Engineer: How does this nanobody sit on its target, the cell division protein SepF from Mycoplasmatota?

Target: MAKNKKAFDRVEFVLFNDDIDVLKTADKLLEGRPLIVNFEEFDKIEANKILTFLSGVIYALDGEIEQIQDKIFLFATKEDYKDGSLRKFVREHKE

Starting nanobody: EVQLQASGGGLVQAGGSLRLSCAASGSIFSIFTMAWYRQSPGKERELVAKSSPSSTKYADSVKGRFTISNDAAKNTVDLQMNSLKPEDTAVYYCNAYVVYDRDEILKIEEVWGQGTQVTVSS

Predicted starting complex, target first:
Amino acid sequence: MAKNKKAFDRVEFVLFNDDIDVLKTADKLLEGRPLIVNFEEFDKIEANKILTFLSGVIYALDGEIEQIQDKIFLFATKEDYKDGSLRKFVREHKE
Amino acid sequence: EVQLQASGGGLVQAGGSLRLSCAASGSIFSIFTMAWYRQSPGKERELVAKSSPSSTKYADSVKGRFTISNDAAKNTVDLQMNSLKPEDTAVYYCNAYVVYDRDEILKIEEVWGQGTQVTVSS
Repeated sequence: MAKNKKAFDRVEFVLFNDDIDVLKTADKLLEGRPLIVNFEEFDKIEANKILTFLSGVIYALDGEIEQIQDKIFLFATKEDYKDGSLRKFVREHKE
Repeated sequence: EVQLQASGGGLVQAGGSLRLSCAASGSIFSIFTMAWYRQSPGKERELVAKSSPSSTKYADSVKGRFTISNDAAKNTVDLQMNSLKPEDTAVYYCNAYVVYDRDEILKIEEVWGQGTQVTVSS
């Protein structure tokens, strides 16, 4: 087994399109998987609907959403931020 | 497993130009960000240029002289270095956050290349 995985090593990347099941995406958050979600294939209105739904899920998990780039967001819990690996990623990618 | 290979370094006279290339090997889905860092003897590694989906950043000391660009067809990121100065002498390292497919799940990983020496003589 991998030794002492950092939160960043557990991140899953999701490129949202019409074939992606939003409920299965929420299940990944519920299972403790931090996500980087890319909405580049969606217009602003549709992306905001999905963001609103997933923000409720991450809120219930005591978590946060960070916008990393245009239409790209990191969903993670406060617990996930404790080892510093996600904070490093955010710092390197926000302007 | 993804690996980065930097190349293109060498010895050049002040005022000259070099083009560094960073090639990704392995099966990748996409490159999320790429960056070039450099390190001079006795100093800490510093960011030179970074290309992310929404922005491109340069260290103040190289702005206007260096250009980062990518070639999606070859999965390479290049650093064009013009008007080189002796102060640019350093080992240059490429760095990337790469997205790759593992068992139908997309993962993201930070990868570093080996350094390539750039020496600028006066």

Analyst: With each chain numbered sequentially, the binder's CDR3 pairs backbones with target Phe13 and packs against Phe8 and Phe89. CDR1 reaches target Phe13 and His93, while CDR2 meets Gln69 and Ile72. All structures and binding effects here are computed, not measured, and may be mistaken.

Engineer: In CDR3, Tyr97 packs against target Phe8, Phe89 and His93 and hydrogen-bonds to Lys88 and Glu92. How does Tyr97Ile alter recognition?

Analyst: Predicted recognition worsens sharply, and no reliable pose emerges. Isoleucine lacks both the ring and the hydroxyl, which probably anchor the loop.

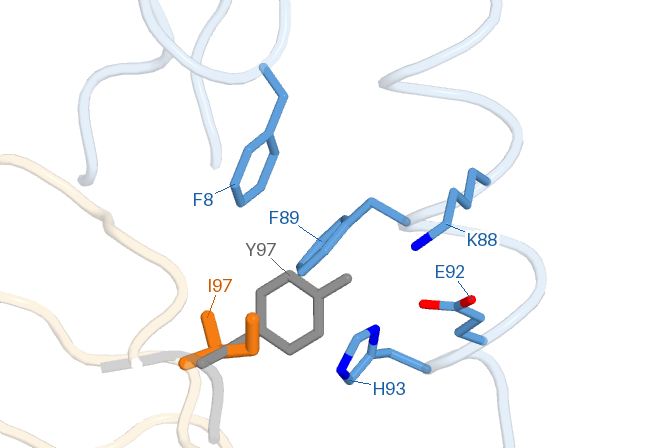
Tyr97Ile near target Phe8, Phe89 and His93, with the old side chain gray, the new one orange and target residues blue. Only one of the repeated predictions is pictured each time, with dashes for its possible hydrogen bonds; the text counts only contacts that most of the models share.

Engineer: Val99 in CDR3 rests on target Phe13. Is Val99Ile bad news for binding?

Analyst: No, it is predicted to be good news, and becomes the best design so far. Isoleucine keeps that contact, perhaps covering the ring better with its extra carbon. Binder Phe29 leaves target Leu15, and binder Ser52 loses its bond to Gln69.

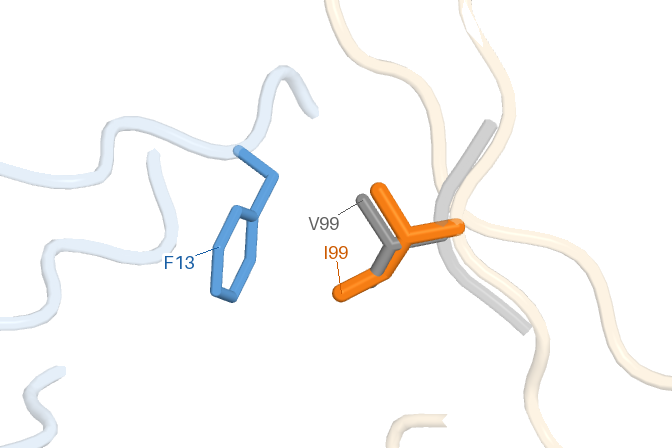
Val99Ile beside target Phe13.

Engineer: Leu106 in CDR3 lies against target Phe13 and bonds to it backbone to backbone. Does Leu106Arg make a better binder?

Analyst: They are predicted to be on par, so leucine stays. Both contacts survive, arginine's long stem plausibly standing in for leucine, although binder Lys107 loses its bond to target Val11's backbone.

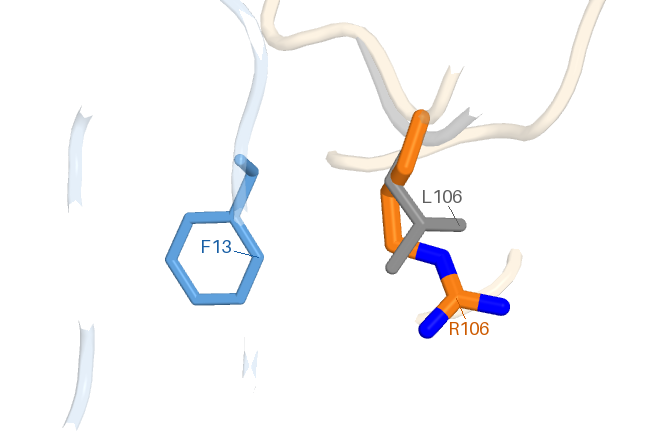
Leu106Arg beside target Phe13.

Engineer: Back at binder Ile99, which touches target Phe13, is Ile99Arg an improvement?

Analyst: No, a large predicted step backward, with no dependable pose. This spot probably suits a compact, nonpolar side chain over a long, charged one.

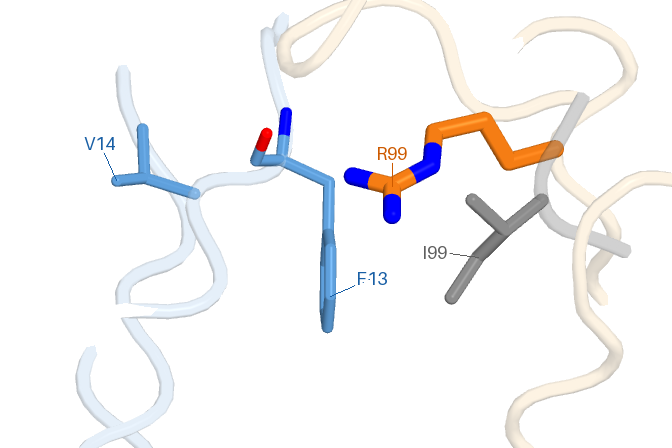
Ile99Arg laid onto the earlier design's pose, with target Phe13 and Val14.

Engineer: Ser54 in CDR2 touches target Gln69 and hydrogen-bonds to it and to Asp70's backbone. Verdict on Ser54Asn?

Analyst: Neutral in the prediction, so serine stays. Both bonds persist while the packing goes. The Gln69 bond uses the binder's backbone, which may make the side chain less important.

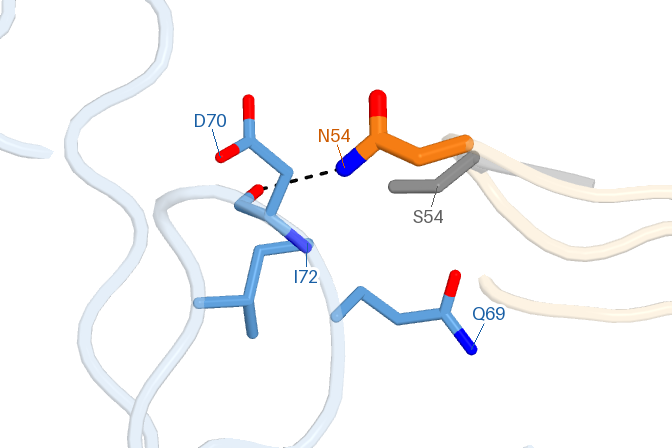
Ser54Asn near target Gln69, Asp70 and Ile72.

Engineer: Its neighbour Pro53 sits against target Gln69 and Ile72. Does the Pro53Leu variant bind more tightly?

Analyst: No, it is expected to bind less tightly. Leucine touches only Ile72, and binder Ser54 loses its contacts with Gln69 and Asp70. Proline's rigid ring may hold this turn in shape.

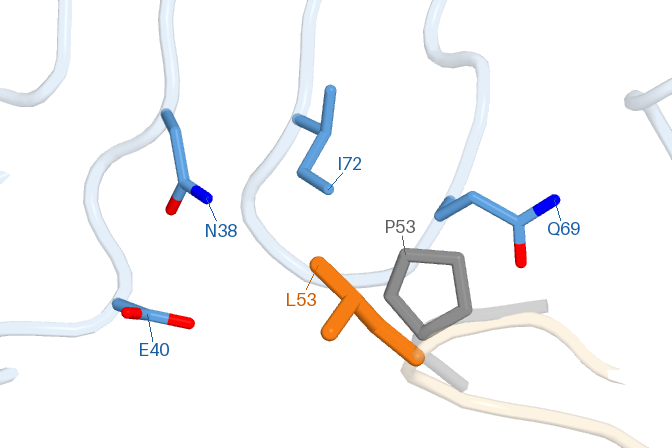
Pro53Leu near target Gln69 and Ile72.

Engineer: What does Leu106Val do to recognition, given the leucine's packing and backbone bond with target Phe13?

Analyst: Modelled recognition worsens, though both contacts remain. Binder Lys107 loses its bond to target Val11, but it does so harmlessly with arginine, so the contacts don't explain the drop. Valine may simply be too short.

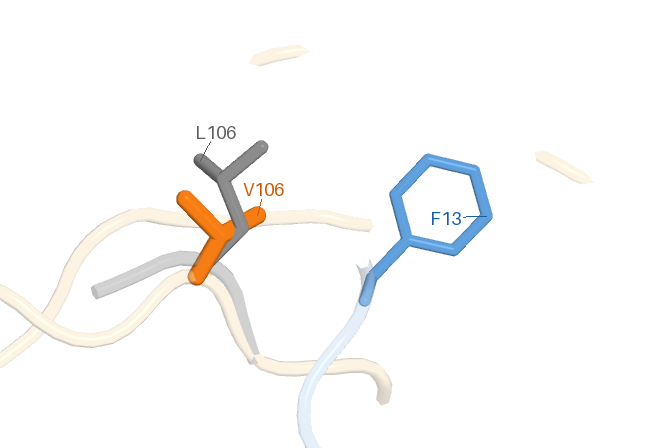
Leu106Val beside target Phe13.

Engineer: Is Ser54Thr bad news, with that serine bonded to target Gln69 and Asp70?

Analyst: Neither good nor bad, by prediction, and it isn't kept. Threonine only grazes those residues, and binder Pro53 slips off target Ile72. Position 54's bonds seem dispensable.

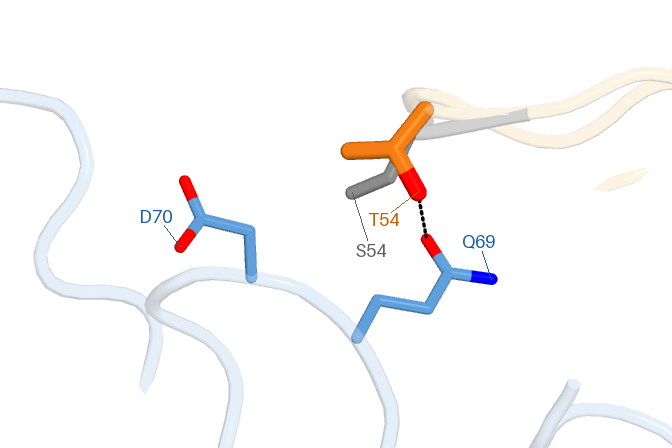
Ser54Thr near target Gln69 and Asp70.

Engineer: Does Pro53Val, replacing the ring that meets target Gln69 and Ile72, give a better binder?

Analyst: No, a poorer one is predicted. Valine hardly reaches Gln69 and misses Ile72, and binder Ser54 loses its contacts again. As with leucine, the likely cost is the turn's shape more than those bonds.

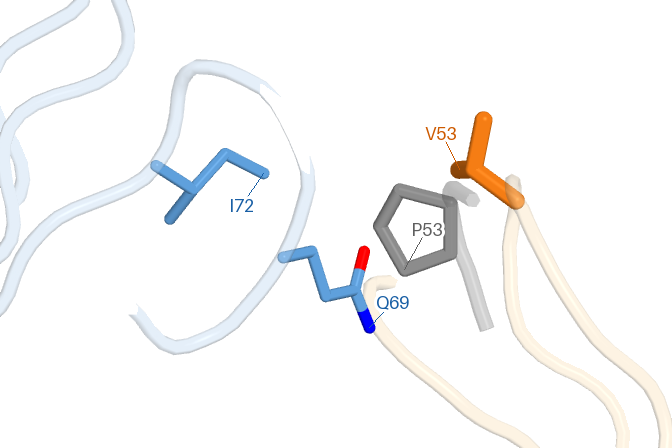
Pro53Val near target Gln69 and Ile72.

Engineer: Binder Tyr97 lies among target Phe8, Phe89 and His93, bonding to Lys88 and Glu92. Is Tyr97Trp a step forward?

Analyst: No, it is computed to be a long step back. Tryptophan keeps the packing and bonds to His93, but loses the Lys88 and Glu92 bonds. Binder Phe32 also leaves target Phe13, and CDR2's contacts shift. Tyrosine's size and hydroxyl probably both matter.

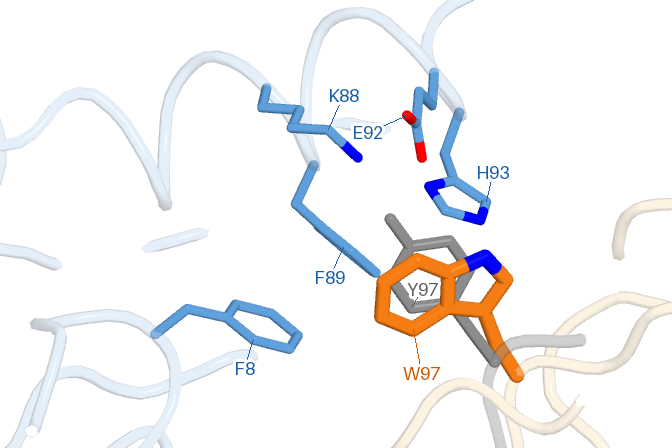
Tyr97Trp among target Phe8, Lys88, Phe89, Glu92 and His93.

Engineer: Ser30 in CDR1 has no lasting contact with the target. Verdict on Ser30Arg?

Analyst: Beneficial in the prediction, and it joins Val99Ile in the best design so far. Arginine forms a salt bridge with target Glu40, and binder Phe29 returns to Leu15. Its length and positive charge likely recruit an acid that serine cannot reach.

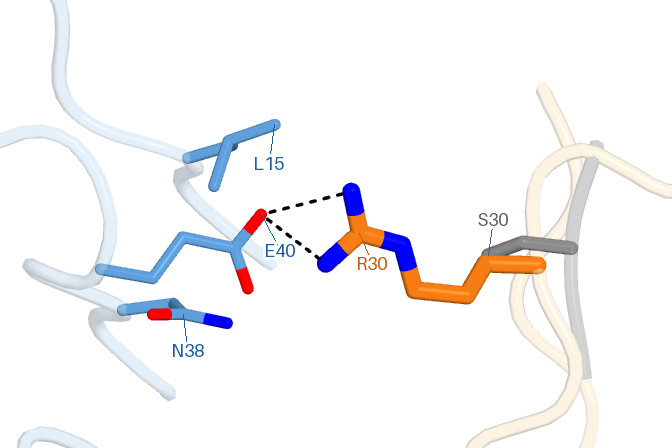
Ser30Arg near target Leu15, Asn38 and Glu40.

Engineer: Lys50 in CDR2 hydrogen-bonds to target Glu92's backbone. Does Lys50Asn tighten binding?

Analyst: No, predicted binding loosens. Asparagine scarcely meets Glu92, and binder Pro53 leaves target Ile72, though binder Ser52 regains its Gln69 bond. Lysine's reach, and perhaps its charge, seems useful beside this helix.

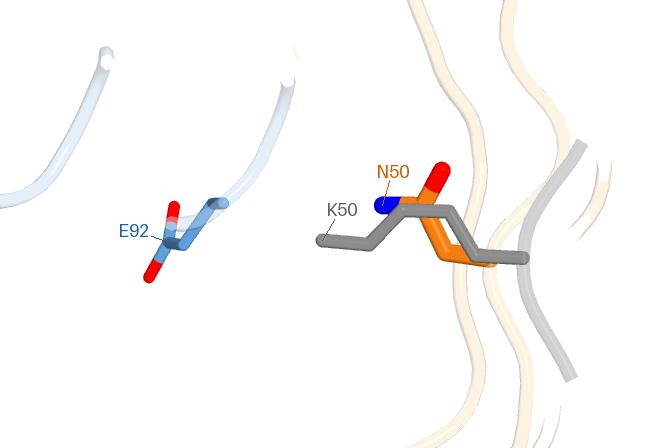
Lys50Asn near target Glu92.

Engineer: Thr33 in CDR1 both packs against and hydrogen-bonds to target His93. How does Thr33Ser change recognition?

Analyst: Predicted recognition improves, so this swap joins the best design so far. Serine keeps the bond without the packing, and binder Lys50 trades its Glu92 bond for contact with His93. Removing the methyl group may relieve crowding.

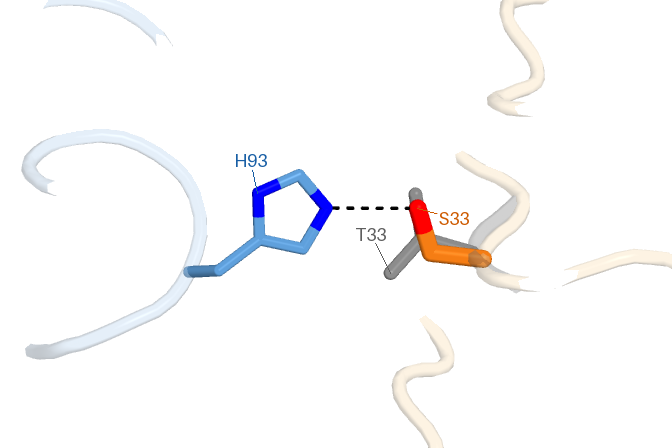
Thr33Ser beside target His93.

Engineer: Ser52 in CDR2 now only brushes target Gln69 and His93. Is Ser52Thr bad news?

Analyst: It is predicted to be neither good nor bad, so serine stays. Threonine bonds to and packs against Gln69, while binder Lys50 switches from His93 back to Glu92. The added contacts bring no evident gain.

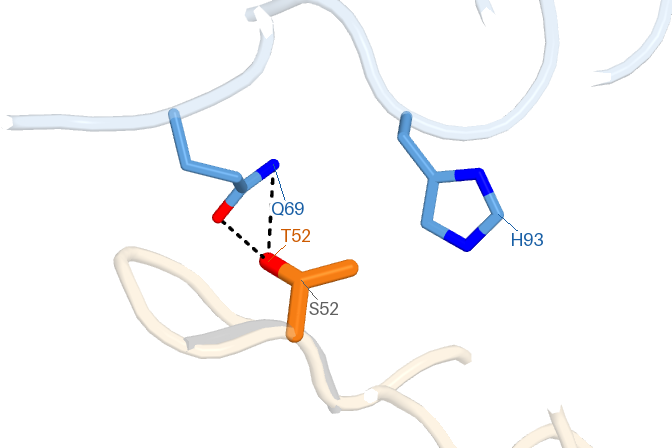
Ser52Thr near target Gln69 and His93.

Engineer: Binder Ser33 hydrogen-bonds to target His93. Is the Ser33Glu variant the better binder?

Analyst: No, it is expected to be far poorer. Glutamate bonds to and packs against His93, but binder Lys50 leaves that histidine for Glu92, and binder Pro53 loses both Gln69 and Ile72. A larger, charged group probably crowds this site, fitting serine's advantage over threonine.

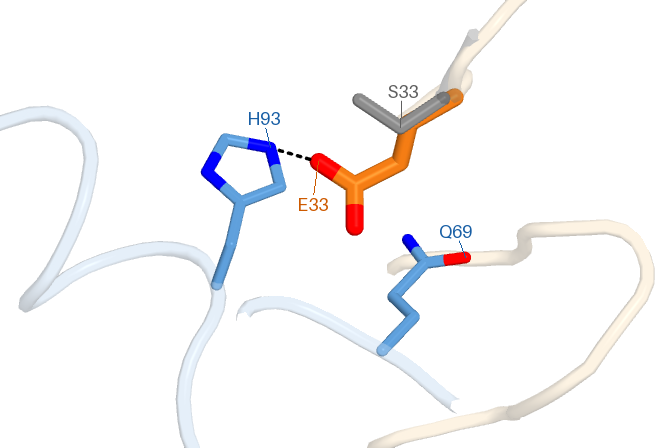
Ser33Glu near target Gln69 and His93.

Engineer: Ser55 in CDR2 now sits at the fringe of target Gln69. Is Ser55His an improvement?

Analyst: No, predicted binding is roughly equal, so it isn't kept. Histidine also just skims Gln69, and binder Lys50 and Ser54 rearrange their contacts. This position probably lies too far out to matter much.

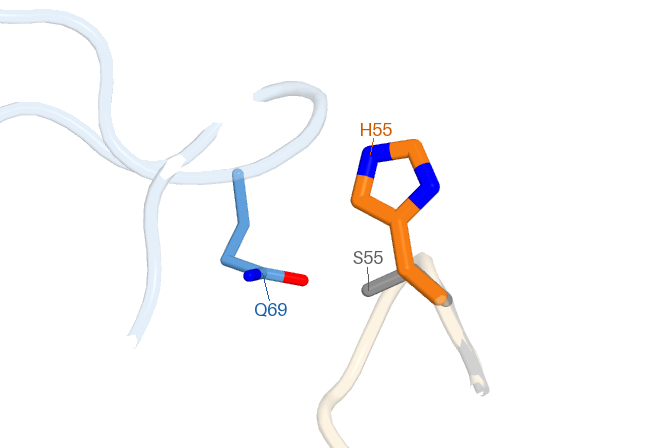
Ser55His near target Gln69.

Engineer: Which design comes out best overall?

Analyst: The one carrying Ser30Arg, Thr33Ser and Val99Ile. It is predicted to bind far better than the start, with a confidently modelled interface.

Final nanobody: EVQLQASGGGLVQAGGSLRLSCAASGSIFRIFSMAWYRQSPGKERELVAKSSPSSTKYADSVKGRFTISNDAAKNTVDLQMNSLKPEDTAVYYCNAYVIYDRDEILKIEEVWGQGTQVTVSS

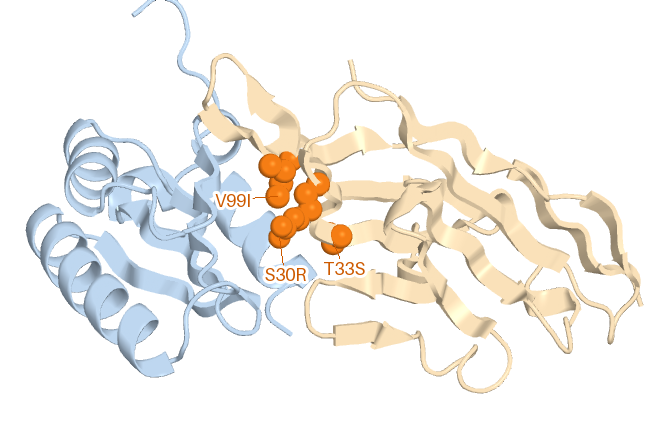
The final complex, with the target pale blue, the binder pale orange and the side chains that differ from the start as orange spheres.

Engineer: So what does this target want from a binder?

Analyst: The predictions favor covering its aromatic residues with well-fitted side chains. That means tyrosine at binder position 97, packing against target Phe8, Phe89 and His93 while bonding to Lys88 and Glu92. Against target Phe13, they favor isoleucine at 99 and leucine at 106, where arginine also serves. Binder Phe32 and Ile108 add hydrophobic packing, though neither is varied here.

Around that core, the predictions favor arginine at 30 for target Glu40, a small serine at 33 for His93, lysine at 50 and proline at 53. Binder positions 52, 54 and 55 tolerate the polar swaps tried, without gain. They argue against isoleucine or tryptophan at 97, arginine at 99 and glutamate at 33 most strongly, and also against leucine or valine at 53, asparagine at 50 and valine at 106.